An arginine on a helix of the target, the Clp protease ATP-binding subunit ClpX from Bacteroidota, sits amid aromatic, aliphatic, polar and acidic side chains of a 91-residue minibinder. All structures and outcomes here are computed predictions, and none has been checked by experiment.

Target sequence, possibly a single domain: MPVLTYLHPLDRKALRTILTEPKNALVKQYHKLFDLDGVKLKIEDEVLDYIVDTSIEYKLGARGLRSICEAIMVDAMYETPSQAKKSLVIKLDYAKKKIDKFTGILAASA

Starting binder: GEEIELSDEELEAYFESLMAEVEKAMENGEDPEEVVSKAVSKLSEENLDILADFVAKGMKEGKNKKVLLVIFFGIQDKFIDIILERIKNNQ

Folding the sequences together gives this model.
Amino acid sequence: MPVLTYLHPLDRKALRTILTEPKNALVKQYHKLFDLDGVKLKIEDEVLDYIVDTSIEYKLGARGLRSICEAIMVDAMYETPSQAKKSLVIKLDYAKKKIDKFTGILAASA
Amino acid sequence: GEEIELSDEELEAYFESLMAEVEKAMENGEDPEEVVSKAVSKLSEENLDILADFVAKGMKEGKNKKVLLVIFFGIQDKFIDIILERIKNNQ
Repeated sequence: MPVLTYLHPLDRKALRTILTEPKNALVKQYHKLFDLDGVKLKIEDEVLDYIVDTSIEYKLGARGLRSICEAIMVDAMYETPSQAKKSLVIKLDYAKKKIDKFTGILAASA
Repeated sequence: GEEIELSDEELEAYFESLMAEVEKAMENGEDPEEVVSKAVSKLSEENLDILADFVAKGMKEGKNKKVLLVIFFGIQDKFIDIILERIKNNQ
């Protein structure tokens, strides 16, 4: 019996779909919340790929997408109204800093 | 186990009660994510959509953002579960 130790290509595609595609996808929900604050949000594609890759690496599954997104976004949401910004771009170096802090917490908890 | 369907009036009261419960959990050092997870676990997708609208309205009105974000993230977890189940059932 082979031991399945790899995420199937469909599983990666499914995770990316959950993140961006349906009506209630995570990215769409973040755009909605920032739009209410008058902020045009843009999350670069490479950040989206990194979110999915992180969830796969740490074996967090689909629910890991939400936790990783929270790690990236909550500080930006908290800070943005006081900055009077009209747009916000989430770039990879910023996302990596937030994700590294989150994954360090996961390693300490294990 | 079974999904429940609440009326709009019931959901508004449910949301206000949930806001209070999350705030209390934060004050007491309890797990606010678990509070939200339990609260949304049996809600239908339609009820979750309406609950998310209450969160968005609260954010615009300048209500307690920390509490609202915890609820927001719990709703997202439940949406993910629903989407994942649909994907798996189509395969």

That arginine is the target's R66. The binder's helix 4 runs past it, reaching from target Y78 at one end to target I18 at the other, while helix 3 makes polar contacts with target K23, N24 and K32. Replacements are always in the binder. Each mutant is made from and compared with the parent, meaning the best design so far.

## Mutant 1: Q91→M

Q91→M — predicted call: no difference. This is the binder's last residue, in a loop, and neither glutamine nor methionine stays in contact with the target. The more hydrophobic side chain apparently finds nothing to settle against, and the starting binder remains the parent.

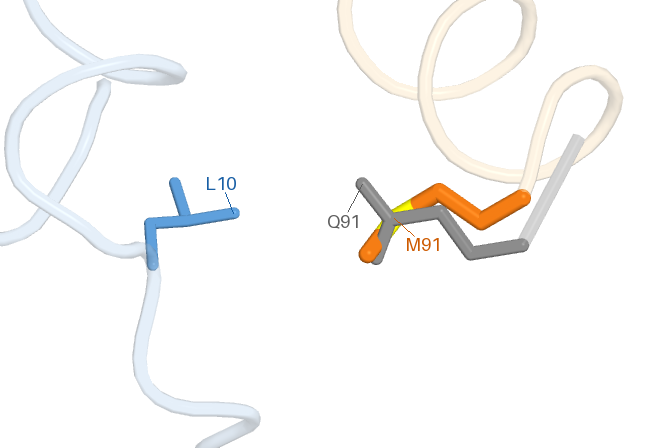
Q91→M near target L10, with the old side chain in gray, the new one in orange and the target in blue. In every panel, a dashed line is a polar contact in that particular model; the discussion ignores those that don't recur across predictions.

## Mutant 2: D77→Y

In this binder, D77→Y sharply reduces predicted binding. The aspartate, on helix 4, lies against target R63 and forms a salt bridge with target R66. Tyrosine touches both arginines but has no negative charge to offer them. Nearby, binder F73 loses target V74, and added contacts with target M77, Y78 and P81 do not compensate. The lost charge pairing is the likely cause, and D77 stays.

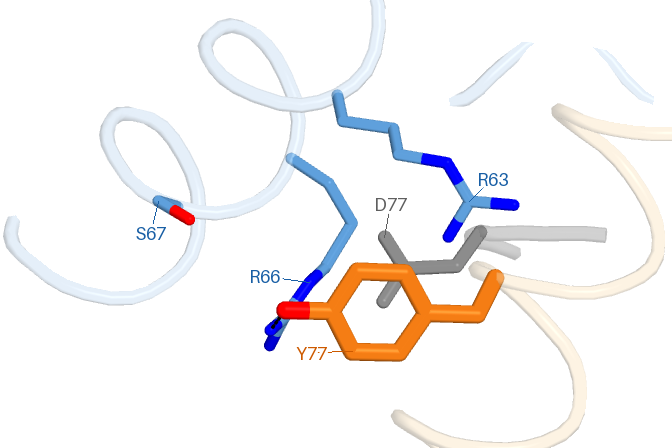
D77→Y with target R63, R66 and S67.

## Mutant 3: A52→F

The model says A52→F greatly strengthens the interface with the target. Alanine at this helix 3 position makes no lasting contact, whereas phenylalanine reaches target Q29, K32 and L33. The ring probably fills empty space, covering the leucine and the nonpolar stems of the two polar residues.

Helix 4 adjusts too. Binder F72 trades target Q29 for M77, binder L69 gains target Y78, and binder K65 hydrogen-bonds to the backbone of that tyrosine, though binder F73 loses target V74. This mutant becomes the parent.

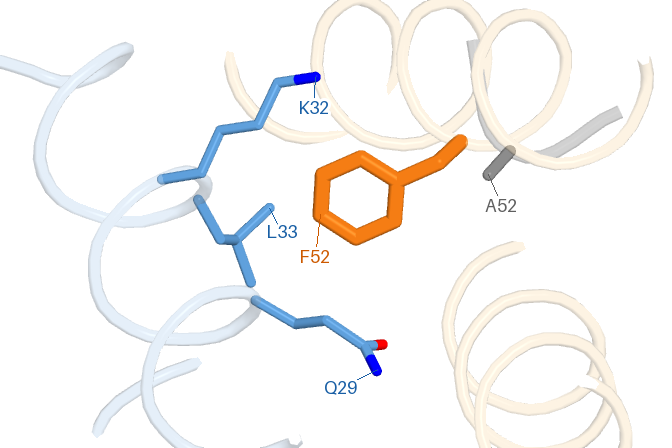
A52→F with target Q29, K32 and L33.

## Mutant 4: K65→L + I87→V

K65→L + I87→V — predicted call: worse. At one end of helix 4, the lysine touches target Y78 and P81 and hydrogen-bonds to the Y78 backbone. Leucine still meets Y78 but its side chain cannot form that bond. At the other end, the isoleucine rests on target I18, while the shorter valine only grazes target L10 and A14.

Binder L69 and F72 also let go of target M77, and L69 of Y78. Both ends of the helix seem to loosen, so neither replacement can be singled out, and neither is kept.

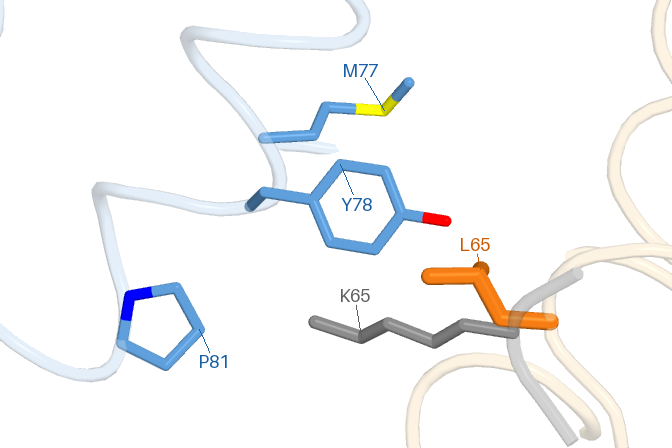
K65→L with target M77, Y78 and P81.

## Mutant 5: L48→V

In this binder, L48→V is not expected to alter binding. Although the position is on helix 3, neither side chain engages the target. A smaller hydrophobic residue seems acceptable here, and the parent is unchanged.

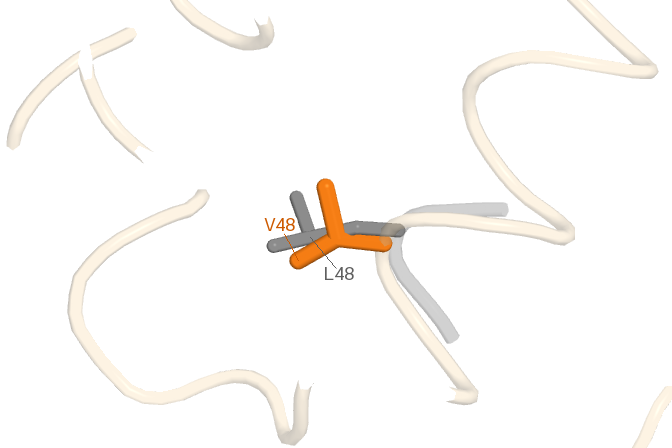
L48→V, with no target residue close enough to be drawn.

## Mutant 6: F79→H

The model says F79→H weakens the interface with the target. The phenylalanine, on helix 4, lies against target N24 and Q29. Histidine adds a hydrogen bond to N24 but gives up Q29, which binder F72 picks up. Farther away, F72 loses target M77, binder L69 loses target Y78, and binder K65 loses its bond to the Y78 backbone.

These distant losses may outweigh the new hydrogen bond, though the contacts do not show why histidine causes them. F79 stays.

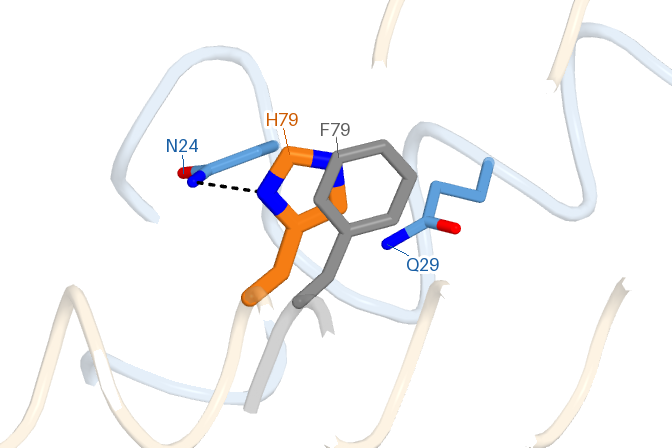
F79→H with target N24 and Q29.

## Mutant 7: E33→L + K88→L

E33→L + K88→L — predicted call: better. Neither original residue, E33 on the binder's helix 2 or K88 on helix 4, has a regular partner on the target. The new leucine at 33 just brushes target R66, the one at 88 stays clear, and binder L84 loses target A62.

The contacts do not explain the gain. Leucine favors helices and might steady the binder's fold, but that is conjecture, and the two effects cannot be separated. Both replacements join F52 in the new parent.

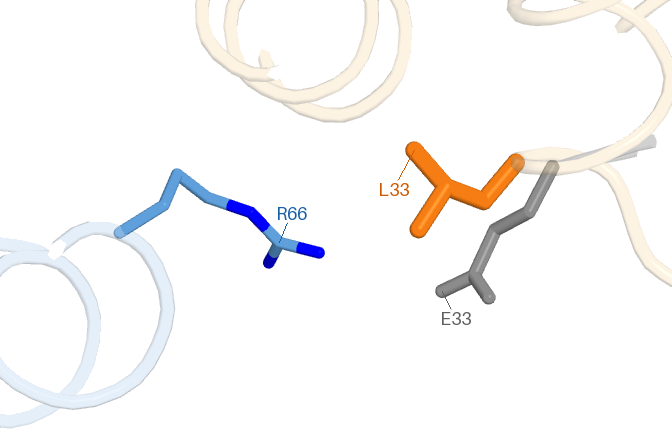
E33→L with target R66.

## Mutant 8: K65→R + I80→D

In this binder, K65→R + I80→D greatly reduces predicted binding. Arginine keeps touching target Y78, moves the backbone hydrogen bond from Y78 to target M77, and adds a salt bridge with target D37. In the middle of helix 4, the isoleucine nestles among target I18, L26, A62 and R66, of which aspartate retains only R66.

Neighboring contacts slip as well: binder F73, Q76 and D77 lose close contact with target R66, Y30 and R63 respectively, although Q76 gains a hydrogen bond to target Q29. Putting a charge in a largely nonpolar pocket is a plausible cost, but the arginine may share the blame. Both are dropped.

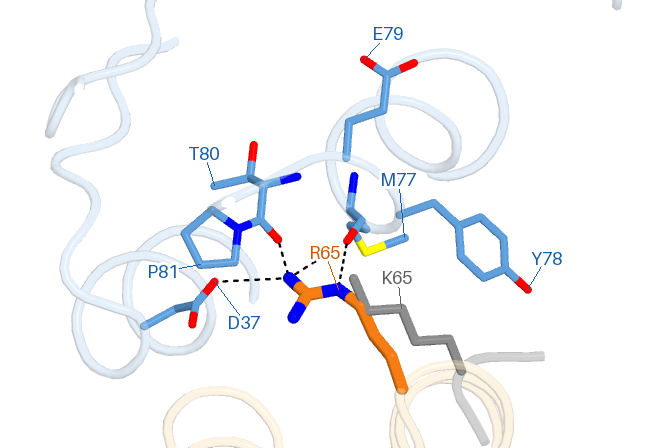
K65→R with target D37, M77, Y78, E79, T80 and P81.

## Mutant 9: L84→E

The model says L84→E leaves the interface with the target about as strong as before. Leucine and glutamate both touch target L10 from helix 4, and binder K65 gains a hydrogen bond to the backbone of target M77. Position 84 is probably exposed enough for the glutamate's stem to make the contact while its charge stays in water. The parent keeps L84.

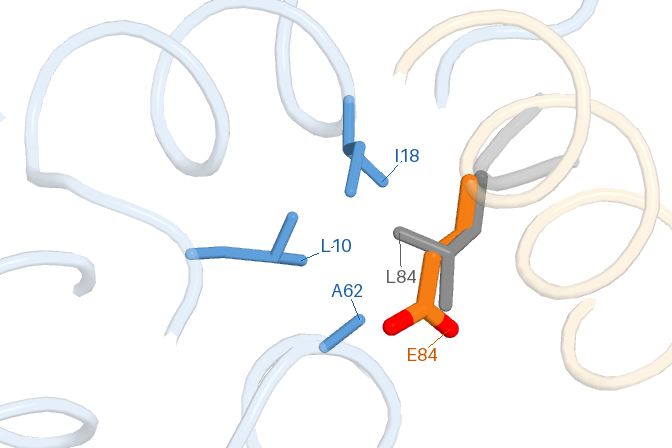
L84→E with target L10, I18 and A62.

## Mutant 10: K65→R + Q76→M

K65→R + Q76→M — predicted call: far worse. Arginine again pairs with target D37 and bonds to the backbone of target M77 instead of Y78. The glutamine, on helix 4, fits among target L26, Y30 and R66 and hydrogen-bonds to Y30. Methionine has the same neighbors but lacks that bond. Binder D49 also loses its hydrogen bond to target N24, while binder I80 gains target R63.

Leaving the Y30 hydroxyl without its partner could be costly. However, K65→R is shared with mutant 8, which also fares badly, so the glutamine's part is uncertain. Neither replacement is kept.

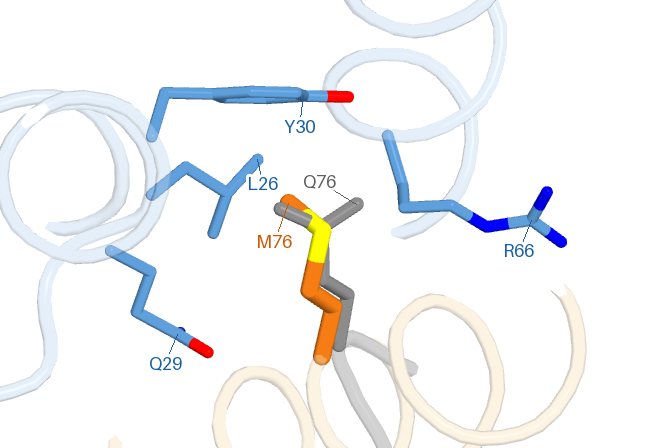
Q76→M with target L26, Q29, Y30 and R66.

## Mutant 11: K60→M + F79→Y

In this binder, K60→M + F79→Y does not noticeably alter predicted binding. The lysine, on helix 3, hydrogen-bonds to the backbone of target L36, whereas methionine only skims target L36 and D37. Tyrosine at 79 meets target N24 and Q29 just as phenylalanine does. Unless the two effects cancel, this peripheral hydrogen bond contributes little. The parent stands.

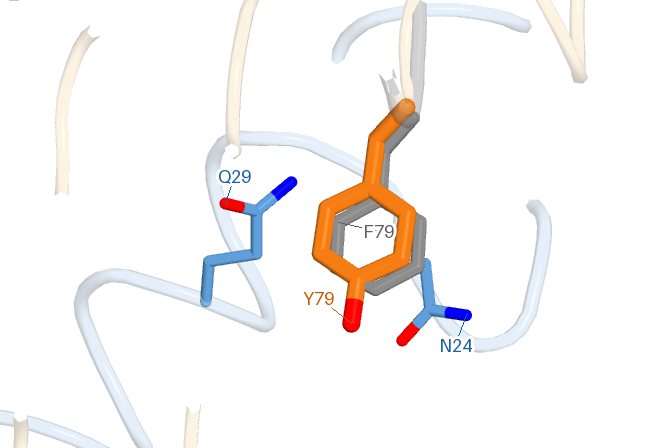
F79→Y with target N24 and Q29.

## Mutant 12: I83→E

The model says I83→E leaves the strength of the interface essentially intact. Glutamate takes over the isoleucine's contacts with target I18 and P22, and binder K65 adds a bond to the backbone of target M77. Like position 84, this spot on helix 4 seems open enough to accommodate a charged tip. With no gain, I83 stays.

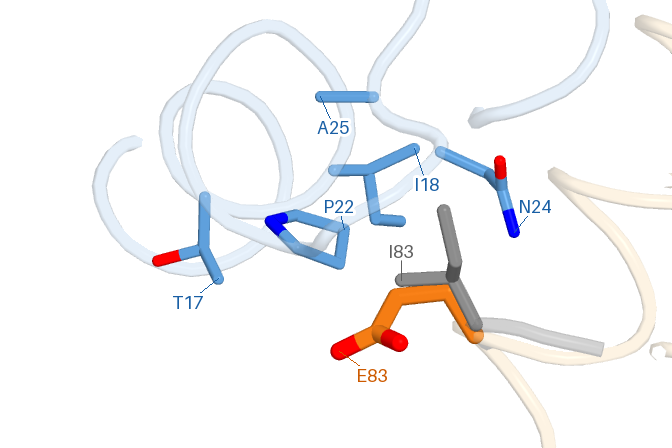
I83→E with target T17, I18, P22, N24 and A25.

## Mutant 13: F73→A

F73→A — predicted call: no difference. The phenylalanine, on helix 4, lies across target R66 and E70. Alanine reaches only R66, and binder D77 sits less snugly against that arginine while keeping its salt bridge. A large ring at the interface can evidently be dispensable, perhaps because this one covers charged residues and buries little nonpolar surface. The parent retains F73.

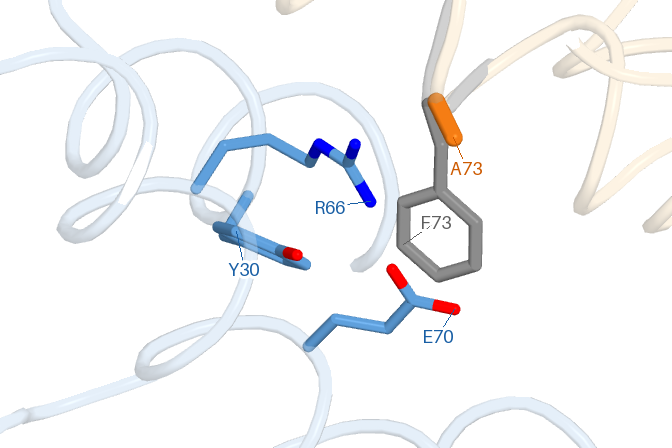
F73→A with target Y30, R66 and E70.

## Mutant 14: F52→W + I80→N

In this binder, F52→W + I80→N reduces predicted binding. At 52, the larger ring shifts from target Q29 and K32 to K32 and L33. At 80, asparagine hydrogen-bonds to the backbone of target A62 but gives up the isoleucine's close fit against target I18, L26, A62 and R66. Binder D77 loses target R63, salt bridge included, and the backbone bond from binder K65 moves from target Y78 to M77.

As in mutant 8, a polar residue at 80 accompanies a decline, suggesting that the pocket prefers a hydrophobic one. The tryptophan could also contribute, and both are discarded.

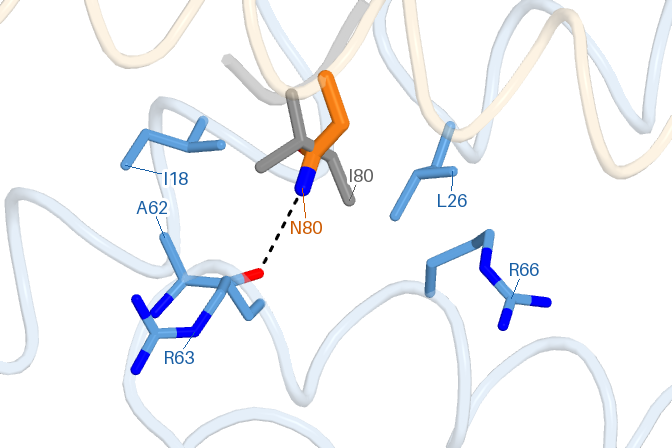
I80→N with target I18, L26, A62, R63 and R66.

## Mutant 15: F79→M

The model says F79→M leaves the interface about equally strong. Methionine keeps target N24 and loses Q29, while binder K65 gains a bond to the backbone of target M77. Position 79 therefore does not appear to need a ring, and losing Q29 is unlikely by itself to explain the histidine result. The parent is unchanged.

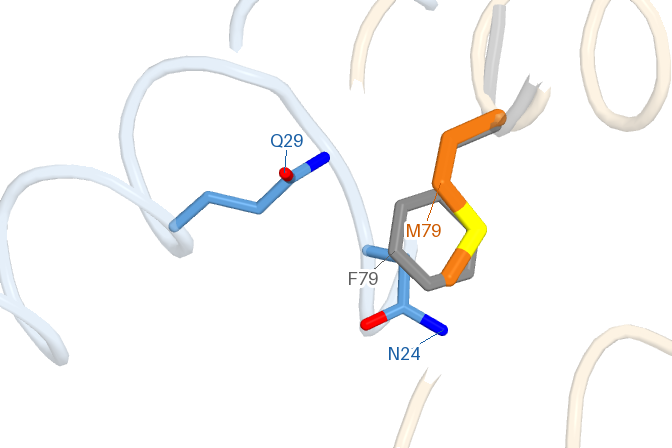
F79→M with target N24 and Q29.

## Mutant 16: F79→S + I83→Y

F79→S + I83→Y — predicted call: no difference. Serine replaces the ring's contacts with target N24 and Q29 by a hydrogen bond to Q29, and tyrosine occupies the isoleucine's place against target I18 and P22. Binder Q76 also bonds to Q29, while binder I80 loses target I18 and R66 and binder I87 loses target T17.

Gains and losses may balance. This edge of the interface seems to accept quite different shapes, but neither replacement is carried forward.

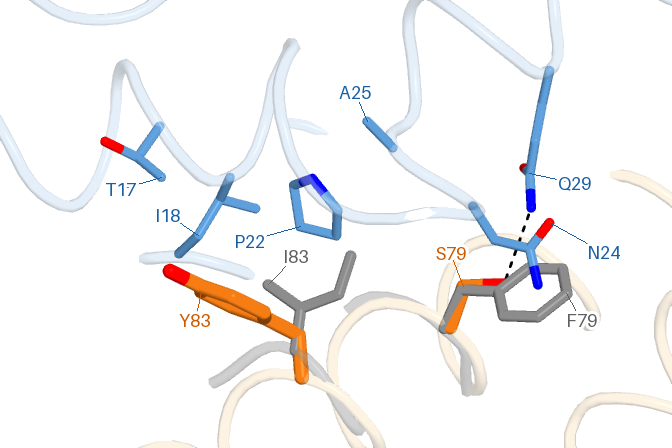
F79→S + I83→Y with target T17, I18, P22, N24, A25 and Q29.

## Mutant 17: F72→T + D77→W

In this binder, F72→T + D77→W severely reduces predicted binding. The phenylalanine, on helix 4, covers a hydrophobic patch of target Y30, L33 and M77, whereas threonine hardly reaches L33. Tryptophan at 77 lies against target R63 and R66 but forfeits the aspartate's salt bridges to both. Hydrogen bonds from binder D49 to target N24 and from binder K65 to the target Y78 backbone also disappear.

Mutant 2 shows that an aromatic at 77 can cause a large predicted drop alone, so any extra cost of losing F72 is plausible but unproven. Both replacements are rejected.

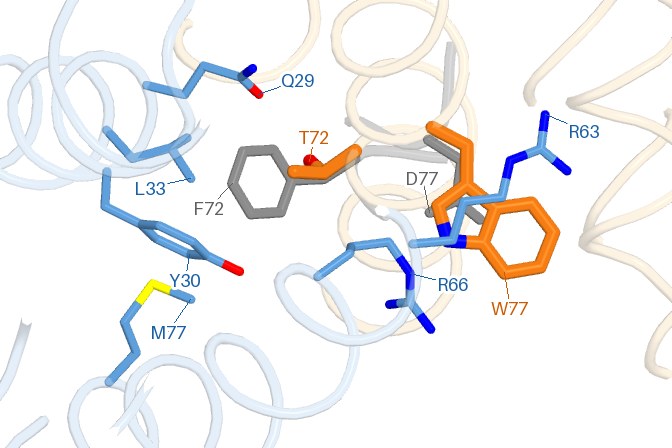
F72→T + D77→W with target Q29, Y30, L33, R63, R66 and M77.

## The resulting design

The best design overall is mutant 7, carrying E33→L + A52→F + K88→L. It is predicted to bind far better than the starting binder, and its interface is modelled with confidence.

Final binder: GEEIELSDEELEAYFESLMAEVEKAMENGEDPLEVVSKAVSKLSEENLDILFDFVAKGMKEGKNKKVLLVIFFGIQDKFIDIILERILNNQ

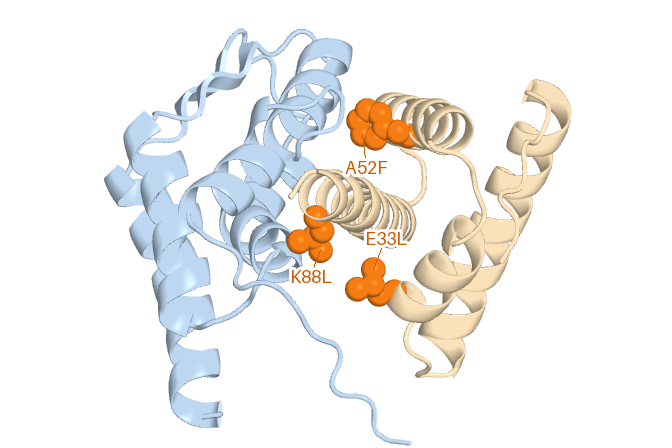
The final complex, with the target in pale blue, the binder in pale orange and the side chains that differ from the start as orange spheres.

## What the target wants

The clearest predicted preferences are for phenylalanine at binder position 52, against target Q29 and K32, and aspartate at 77, facing target R63 and R66. Binder D81 also pairs with R63, and binder E45 and D49 engage the target loop at K23 and N24, but these are never varied.

On the weaker evidence of paired replacements, the predictions favor a hydrophobic residue at binder 80 for the pocket around target I18, L26 and A62, and a large nonpolar one at 72 for target Y30, L33 and M77. They also favor keeping binder Q76 as a hydrogen-bond partner for target Y30, K65 at the backbone of target Y78, and I87 against target I18. The leucines at binder 33 and 88 help as a pair, for unclear reasons.

Binder positions 48, 60, 73, 83, 84 and 91 tolerate the changes tried, as does 79 apart from histidine. The predictions argue against aromatics at 77 and, less firmly, against polar residues at 80 or arginine at 65. In these models, a new hydrogen bond or salt bridge is no assurance of improvement when established contacts are lost along with it.